Designing a minibinder against a bacterial glyoxalase-family protein

The target was a bacterial protein containing a glyoxalase/fosfomycin resistance/dioxygenase domain. Its site comprised several strands, a long loop and a helical stretch near the C-terminus. The binder was an 80-residue minibinder with three helices.

Target sequence: MKTPPAPKGYNTINPFVFTKGAQKFIEFVKEVFGAVEREDAFTLDTDGLILHSELELGNSVLMCVDTKPDWPTTPAFIQVYVDDVEKTLATGESLGSTIVTRPTDFYGDTFSRMLDPFGNLWWIYQHNEVEVERSAERPDADQSAEWDASSDSLNYIHDTIMQVMPTLGK

Starting binder: SMTHKQMRRRLQYTYNRVKKYGHDADVRADARGQFKLVLGTAVANGDWVVTEFARRALAYLDRVEAIAERNAAEDAEDNQ

The predicted pose of the binder on its target:
């Protein structure tokens, strides 16, 4: 095949974010997630709004543009893997984000959700190696039967998305 | 039959046991049965949240089992 399926530097899917104040959103993503702007892919429209911009984030490209005044609010939902969820959330919070789901163990990963000040909801994961003990210790039925609400991270993960989603897009 | 909250609690309990005792093959076998039971119940009830959580639990258990089997193979090699 002489022509690749997509141009170099792009993936099969390349997400778009339409937001008010896209320049501040670009700075937010650079600071919080370590994104790098593609300088040769930046275009201002005649009204001074960002017509097109591209952010490199790991192996991915995120397109970001200013929404026009008469366009609807369109929250973006972005799942992202980071090296350190706690640090990412601390930086995001310092820039006006709200923590929706605190760092929570989710099947071995550290999972959180952050609502940015632009109205986008981020699913933020730290992908961890799974650890398996080499111990031959077997559970005692009475000592291992603590399975009540104090360990109920799945309820917490579910409840926090149910609470935040109705607030979006307003 | 199990409610939405009862299914989530069974997933959480079983996950916590795998986290603590996933080195034990009997614990993993029991956990697989529990996750599959919850999955089947959730699908039958149209509970898609629990369906997704149960599918992820089974994927997690596969990761645990691969590591535990690798550890066991290494231990057997060291005893030769």
């Amino acid at each position: 095949m002489k022509t690749p399926p997509a141009p170099k530097g792009y993936n099969t899917i390349n997400p778009f974010v339409f937001t008010k104040g896209a320049q501040k959103f670009i700075e937010f993503v650079k600071e919080v997630f370590g994104a790098v702007e593609r300088e040769d892919a930046f275009t201002l429209d005649t009204d001074g709004l960002i017509l097109h911009s591209e952010l490199e984030l790991g192996n991915s490209v995120l397109m970001c543009v200013d929404t026009k005044p008469d366009w609807p609010t369109t929250p973006a939902f972005i799942q992202v893997y980071v090296d350190d969820v706690e640090k990412t959330l601390a930086t995001g919070e310092s820039l006006g984000s709200t923590i929706v789901t605190r760092p929570t163990d989710f099947y071995g990963d550290t999972f959180s959700r952050m609502l940015d000040p632009f109205g986008n909801l981020w699913w933020i994961y730290q992908h961890n190696e799974v650890e398996v003990e080499r111990s031959a210790e077997r559970p005692d039925a009475d000592q291992s039967a603590e399975w009540d609400a104090s360990s109920d991270s799945l309820n917490y993960i579910h409840d926090t998305i149910m609470q935040v989603m109705p607030t979006l897009g307003k | 039959s199990m409610t939405h909250k009862q299914m989530r609690r069974r997933l959480q309990y079983t996950y916590n046991r795998v986290k603590k005792y996933g080195h034990d093959a009997d614990v993993r076998a029991d956990a697989r049965g529990q996750f599959k039971l919850v999955l089947g119940t959730a699908v039958a009830n149209g509970d898609w949240v629990v369906t997704e959580f149960a599918r992820r639990a089974l994927a997690y258990l596969d990761r645990v089992e691969a590591i535990a089997e690798r550890n066991a193979a290494e231990d057997a090699e060291d005893n030769q």

All structures and binding outcomes were computed from modelled interfaces, not measured. Every swap was made in the binder, on the best design so far, called the parent sequence. Only a variant predicted to bind better replaced its parent.

1. The first variant had glutamate in place of Arg17, a first-helix residue that hydrogen-bonded to the target's Ser144. The parent sequence was predicted to be matched as a binder. Glu17 formed a salt bridge with the target's Arg138, but the binder's Asp24 lost its own, suggesting an even trade.

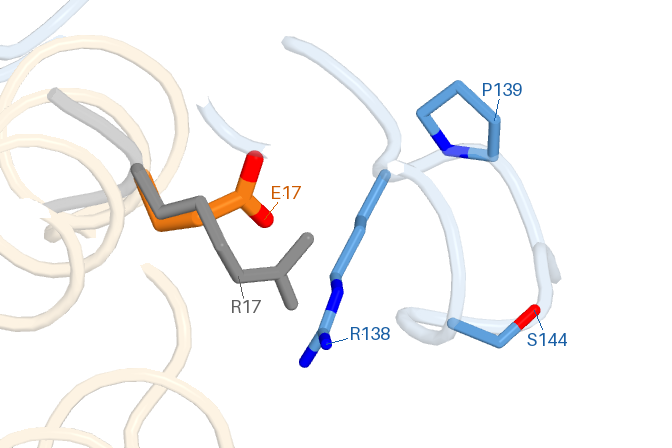
Glutamate in place of Arg17 near the target's Arg138, Pro139 and Ser144, with the old side chain gray, the new one orange and target residues blue. Each close-up shows one of several predicted models, with close polar atoms joined by dashes; some don't hold up in repeat predictions, and the text doesn't count them.

2. Isoleucine was put in place of Tyr15, in the first helix, which packed against the target's Asp105 and Tyr107 and hydrogen-bonded to Asp105 and the Gly108 backbone. The swap was predicted to leave a poorer binder. Ile15 retained only the Tyr107 contact; a branched, wholly nonpolar side chain may have suited this partly polar patch badly.

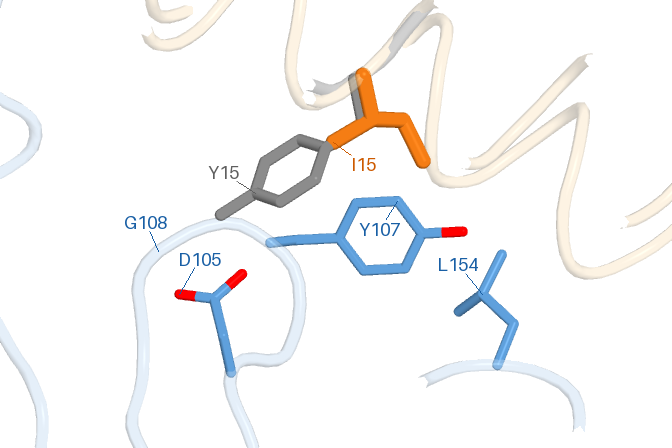
Isoleucine in place of Tyr15, with the target's Asp105, Tyr107, Gly108 and Leu154.

3. Leucine went in place of Val27, which rested against the target's Pro139 from the second helix. Predicted binding was on par with the parent's. Leu27 met the same proline, so the extra carbon apparently added little.

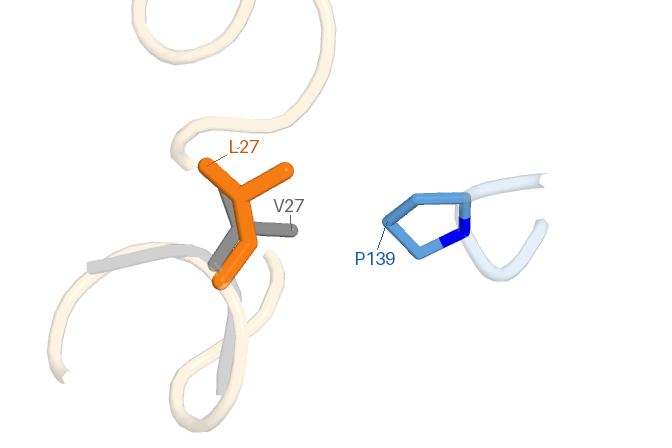
Leucine in place of Val27, beside the target's Pro139.

4. Glutamate was tried in place of Asp75, which formed a salt bridge from the third helix to the target's Arg134. This variant was expected to match its parent. Glu75 only grazed Arg134 and Ser135 on the target, suggesting that the bridge was dispensable.

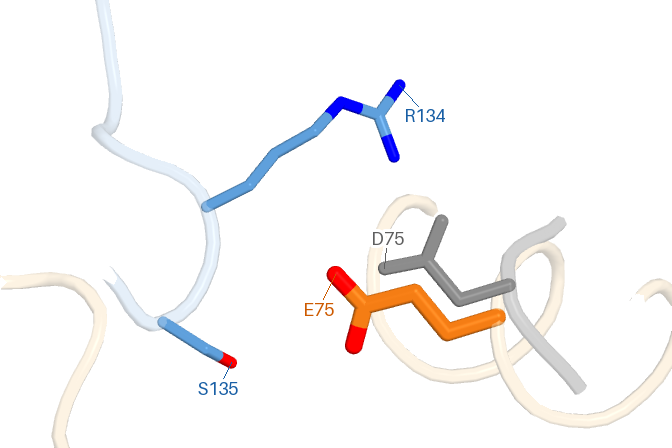
Glutamate in place of Asp75, with the target's Arg134 and Ser135.

5. Lysine in place of Glu74 reversed the charge of another partner of the target's Arg134. The swap left predicted binding essentially unchanged. Lys74 scarcely reached the arginine; this ion pair, near the helix end, probably contributed little in competition with water.

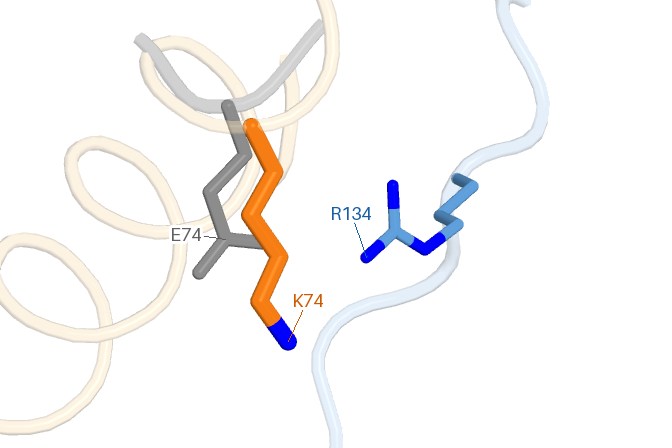
Lysine in place of Glu74, near the target's Arg134.

6. Lysine was put in place of Arg56, a third-helix residue that lay against the target's Phe106 and Tyr107 and hydrogen-bonded to its Tyr125. The modelled binder was superior and became the parent sequence. Lys56 kept the packing without the hydrogen bond, and the binder's Arg9 reached the target's Trp147. These contacts did not clearly explain the gain.

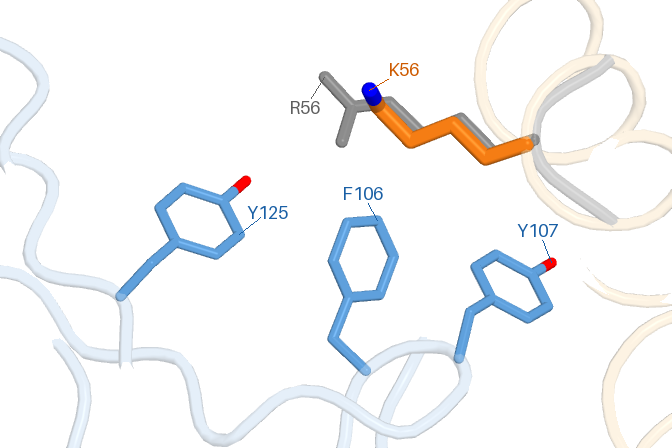
Lysine in place of Arg56, with the target's Phe106, Tyr107 and Tyr125.

7. Serine went in place of Asn71, which packed against and hydrogen-bonded to the target's Arg134 from the third helix. The parent was predicted to remain the better binder. Ser71 hardly met the arginine, and the binder's Glu74 lost its salt bridge. Since that bridge had proved expendable, the missing amide was the likelier cause.

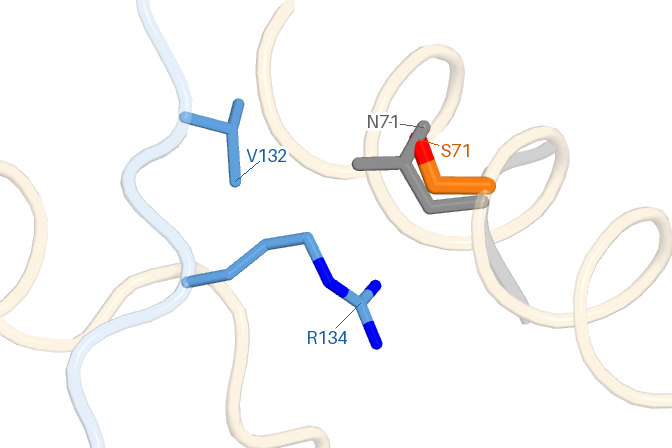
Serine in place of Asn71, with the target's Val132 and Arg134.

8. Aspartate was tried in place of Asn16, a first-helix residue that only brushed the target's Ser151. The swap made no real difference to predicted binding. Asp16 merely skimmed the target's Trp147, consistent with a position on the rim of the interface.

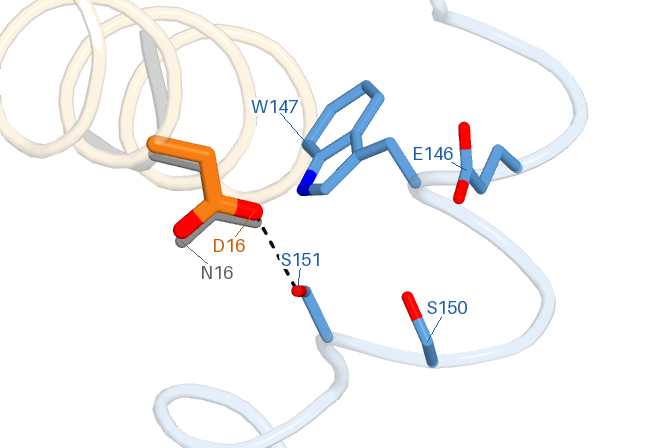
Aspartate in place of Asn16, with the target's Glu146, Trp147, Ser150 and Ser151.

9. Asparagine went in place of Lys20, in the first helix, which formed a salt bridge with the target's Glu146 in the current parent. The variant was computed to be an inferior binder. Asn20 found no lasting partner. The lost bridge may have contributed, though neighboring contacts also shifted, leaving the cause uncertain.

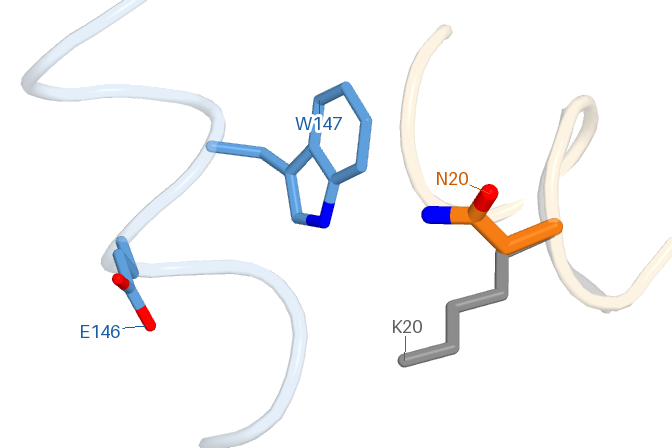
Asparagine in place of Lys20, with the target's Glu146 and Trp147.

10. Histidine was put in place of Tyr15, whose partners on the target were Asp105, Tyr107 and Gly108. The parent was predicted to be by far the better binder. His15 still bonded to Asp105 and packed on Tyr107, but missed Gly108, while the binder's Gln12 lost its hydrogen bonds to the target's Ser153. A ring was evidently not enough, although the contacts did not explain so large a drop.

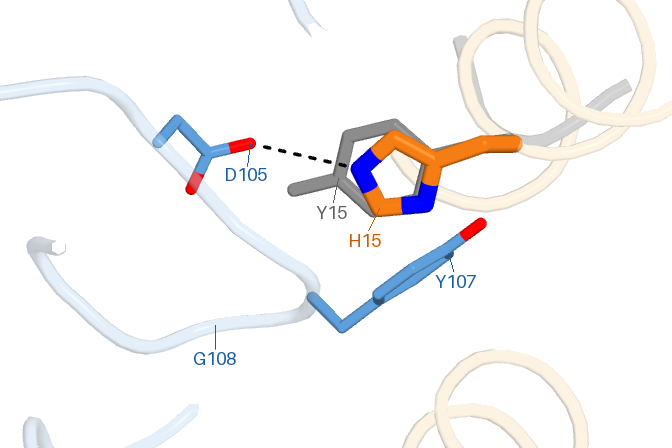
Histidine in place of Tyr15, with the target's Asp105, Tyr107 and Gly108.

11. Glutamine in place of Asn16 lengthened the side chain that brushed the target's Ser151. Predicted binding stayed about the same. Gln16 made no persistent contact, again suggesting a peripheral position.

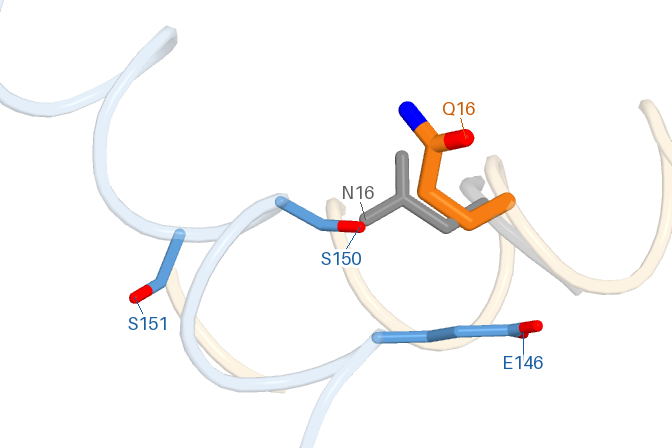
Glutamine in place of Asn16, with the target's Glu146, Ser150 and Ser151.

12. Glutamate was tried in place of Tyr15, beside the target's Asp105, Tyr107 and Gly108. The modelled binder was on par with its parent. Like isoleucine, Glu15 kept only the Tyr107 packing, so tyrosine's hydrogen bonds were not indispensable. New contacts from the binder's His4, Tyr60 and Arg63 may have compensated, but tolerance of an acid near Asp105 remained hard to explain.

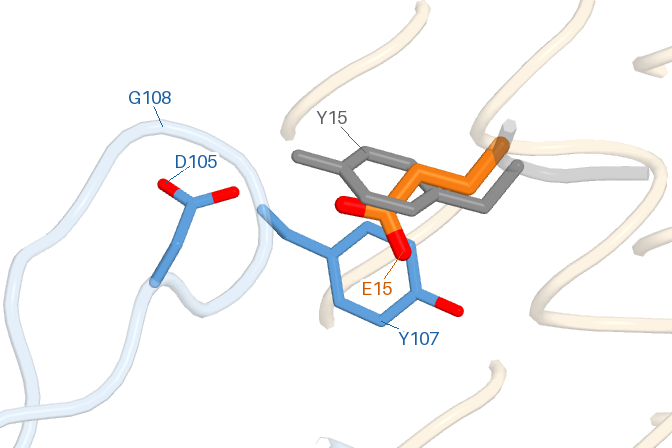
Glutamate in place of Tyr15, with the target's Asp105, Tyr107 and Gly108.

13. This variant combined glutamine in place of Asn45, arginine in place of Ile67 and aspartate in place of Asn71. Asn45 had no regular partner; in the third helix, Ile67 packed on the target's Val130 and Val132, and Asn71 bonded to its Arg134. The parent was expected to bind better. Gln45 stayed clear of the target, Arg67 kept the packing and added a bond to the Val130 backbone, and Asp71 touched Arg134 without bonding. That last loss echoed the serine variant, but no single swap could be blamed.

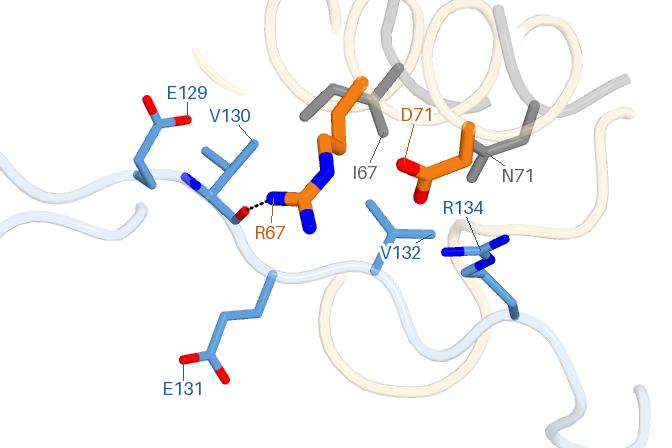
Arginine in place of Ile67 and aspartate in place of Asn71, with the target's Val130, Val132 and Arg134.

14. Proline went in place of Lys20, methionine in place of Tyr21 and leucine in place of Ile67. On the target, Lys20 had paired with Glu146, Tyr21 had met Glu146 and Pro139, and Ile67 had covered Val130 and Val132. Together the swaps left predicted binding unchanged. Pro20 grazed the target's Arg138, Met21 packed against it, and Leu67 added its Glu131 to the valine contacts. The Lys20 bridge was thus either inessential or offset by the new packing.

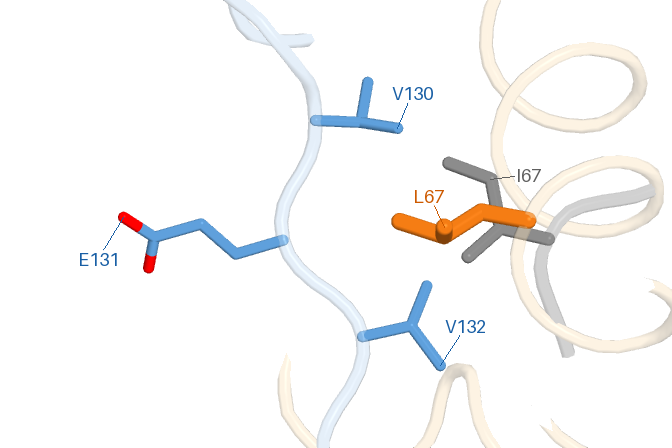
Leucine in place of Ile67, with the target's Val130, Glu131 and Val132.

15. Arginine in place of Tyr15 introduced a positive charge where the ring had met the target's Asp105, Tyr107 and Gly108. The variant was predicted to be inferior. Arg15 kept the Tyr107 contact and formed a salt bridge with Asp105, but the binder's Lys19 lost its bridge to that acid, and its Gln12 lost bonds to the target backbone. The new pair may simply have displaced an existing one.

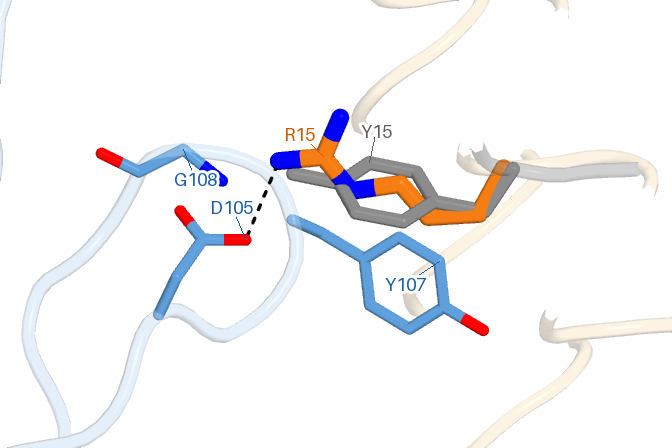
Arginine in place of Tyr15, with the target's Asp105, Tyr107 and Gly108.

16. Tryptophan was put in place of Glu52, a third-helix residue with no consistent target contact. The parent was predicted to be outperformed, and the variant succeeded it. Trp52 packed against the target's Phe106, Phe111, Trp123 and Ile157, while the binder's Trp48 gained contacts with Trp123 and Ile161. The large indole probably buried a hydrophobic patch that a carboxylate could not use.

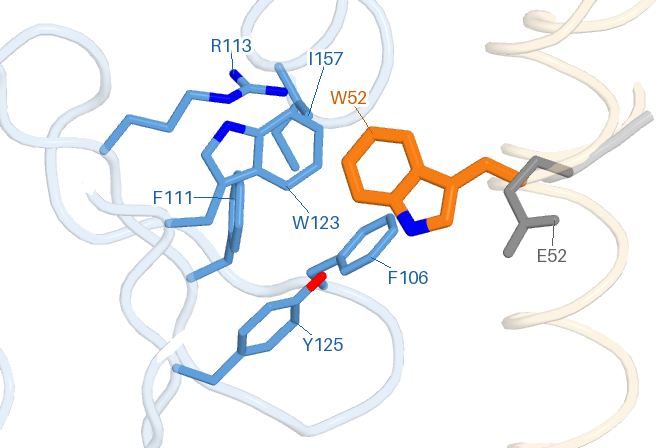
Tryptophan in place of Glu52, with the target's Phe106, Phe111, Trp123 and Ile157.

17. Glutamate went in place of Gln6, methionine in place of Phe53 and alanine in place of Asn79. Only Phe53, in the third helix, had engaged the target, packing on Phe106, Leu154, Ile157 and His158, with a backbone hydrogen bond to Tyr107. The swaps were predicted to give a better binder and were carried forward. Met53 kept the packing without that bond, Glu6 and Ala79 made no stable contacts, and the binder's Arg8 and Arg9 gained partners on the target helix. Flexible methionine may have fitted better beside Trp52, but its effect was not isolated.

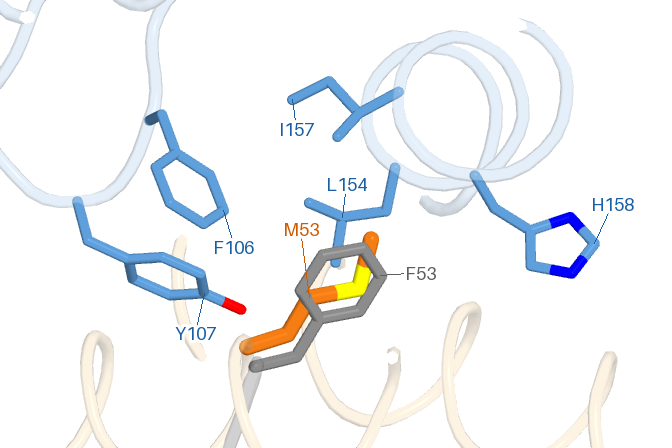
Methionine in place of Phe53, with the target's Phe106, Tyr107, Leu154, Ile157 and His158.

18. Methionine went in place of Arg8, lysine in place of Arg9 and arginine in place of Lys56. On the target, Arg8 had touched Leu154, Asn155 and His158; Arg9, Trp147, Ser150 and Ser151; and Lys56, Tyr81, Phe106 and Tyr125. Predicted binding was on par with the parent's. Met8 kept its partners through packing alone, Lys9 only skimmed Trp147, and Arg56 reproduced the lysine's contacts. Lysine's earlier advantage may have depended on its surroundings or been masked by the other swaps.

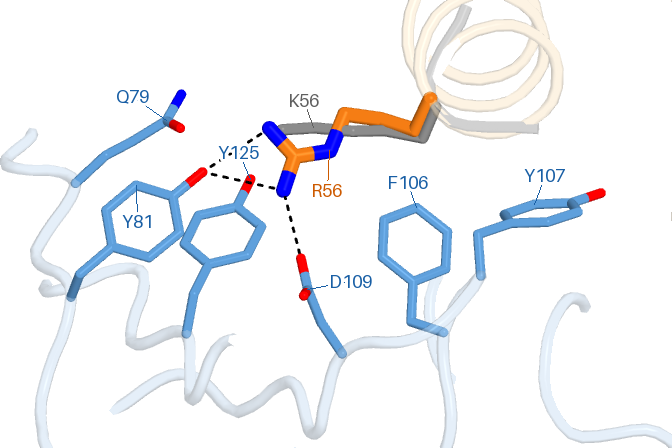
Arginine in place of Lys56, with the target's Tyr81, Phe106 and Tyr125.

The best design was variant 17, carrying Glu6, Trp52, Met53, Lys56 and Ala79. It was predicted to bind far better than the starting sequence, with a confidently modelled interface.

Final binder: SMTHKEMRRRLQYTYNRVKKYGHDADVRADARGQFKLVLGTAVANGDWVVTWMARKALAYLDRVEAIAERNAAEDAEDAQ

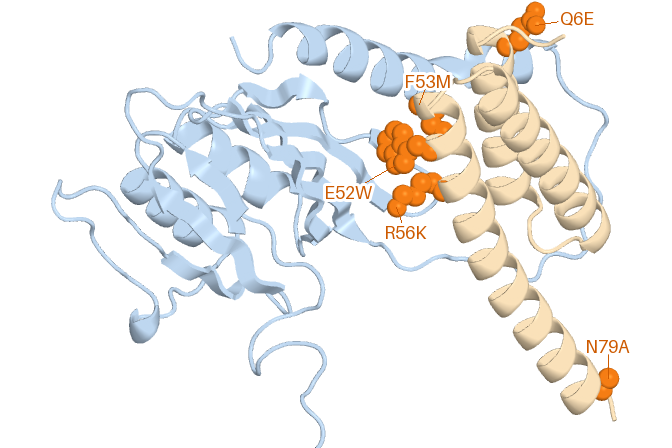
The final complex, with the target pale blue, the binder pale orange and side chains that differ from the start as orange spheres.

The predictions favored a hydrophobic center on the binder's third helix: tryptophan at 52 against the target's Phe106, Phe111, Trp123 and Ile157, supported by Trp48 and a nonpolar residue such as methionine at 53. Beside it, position 56 suited a long basic side chain, with lysine preferred when compared alone. Further along, the favored design covered the target's Val130 and Val132 with an aliphatic residue at 67 and bonded to its Arg134 through asparagine at 71.

On the binder's first helix, Arg8, Arg9 and Gln12 lay along the target helix, and nothing tried improved on tyrosine at 15, although glutamate matched it. The predictions argued against isoleucine, arginine and especially histidine at 15, asparagine at 20 and serine at 71. Binder positions 16, 17, 27, 74 and 75 tolerated the swaps tried, and exchanging peripheral salt bridges brought no predicted gain.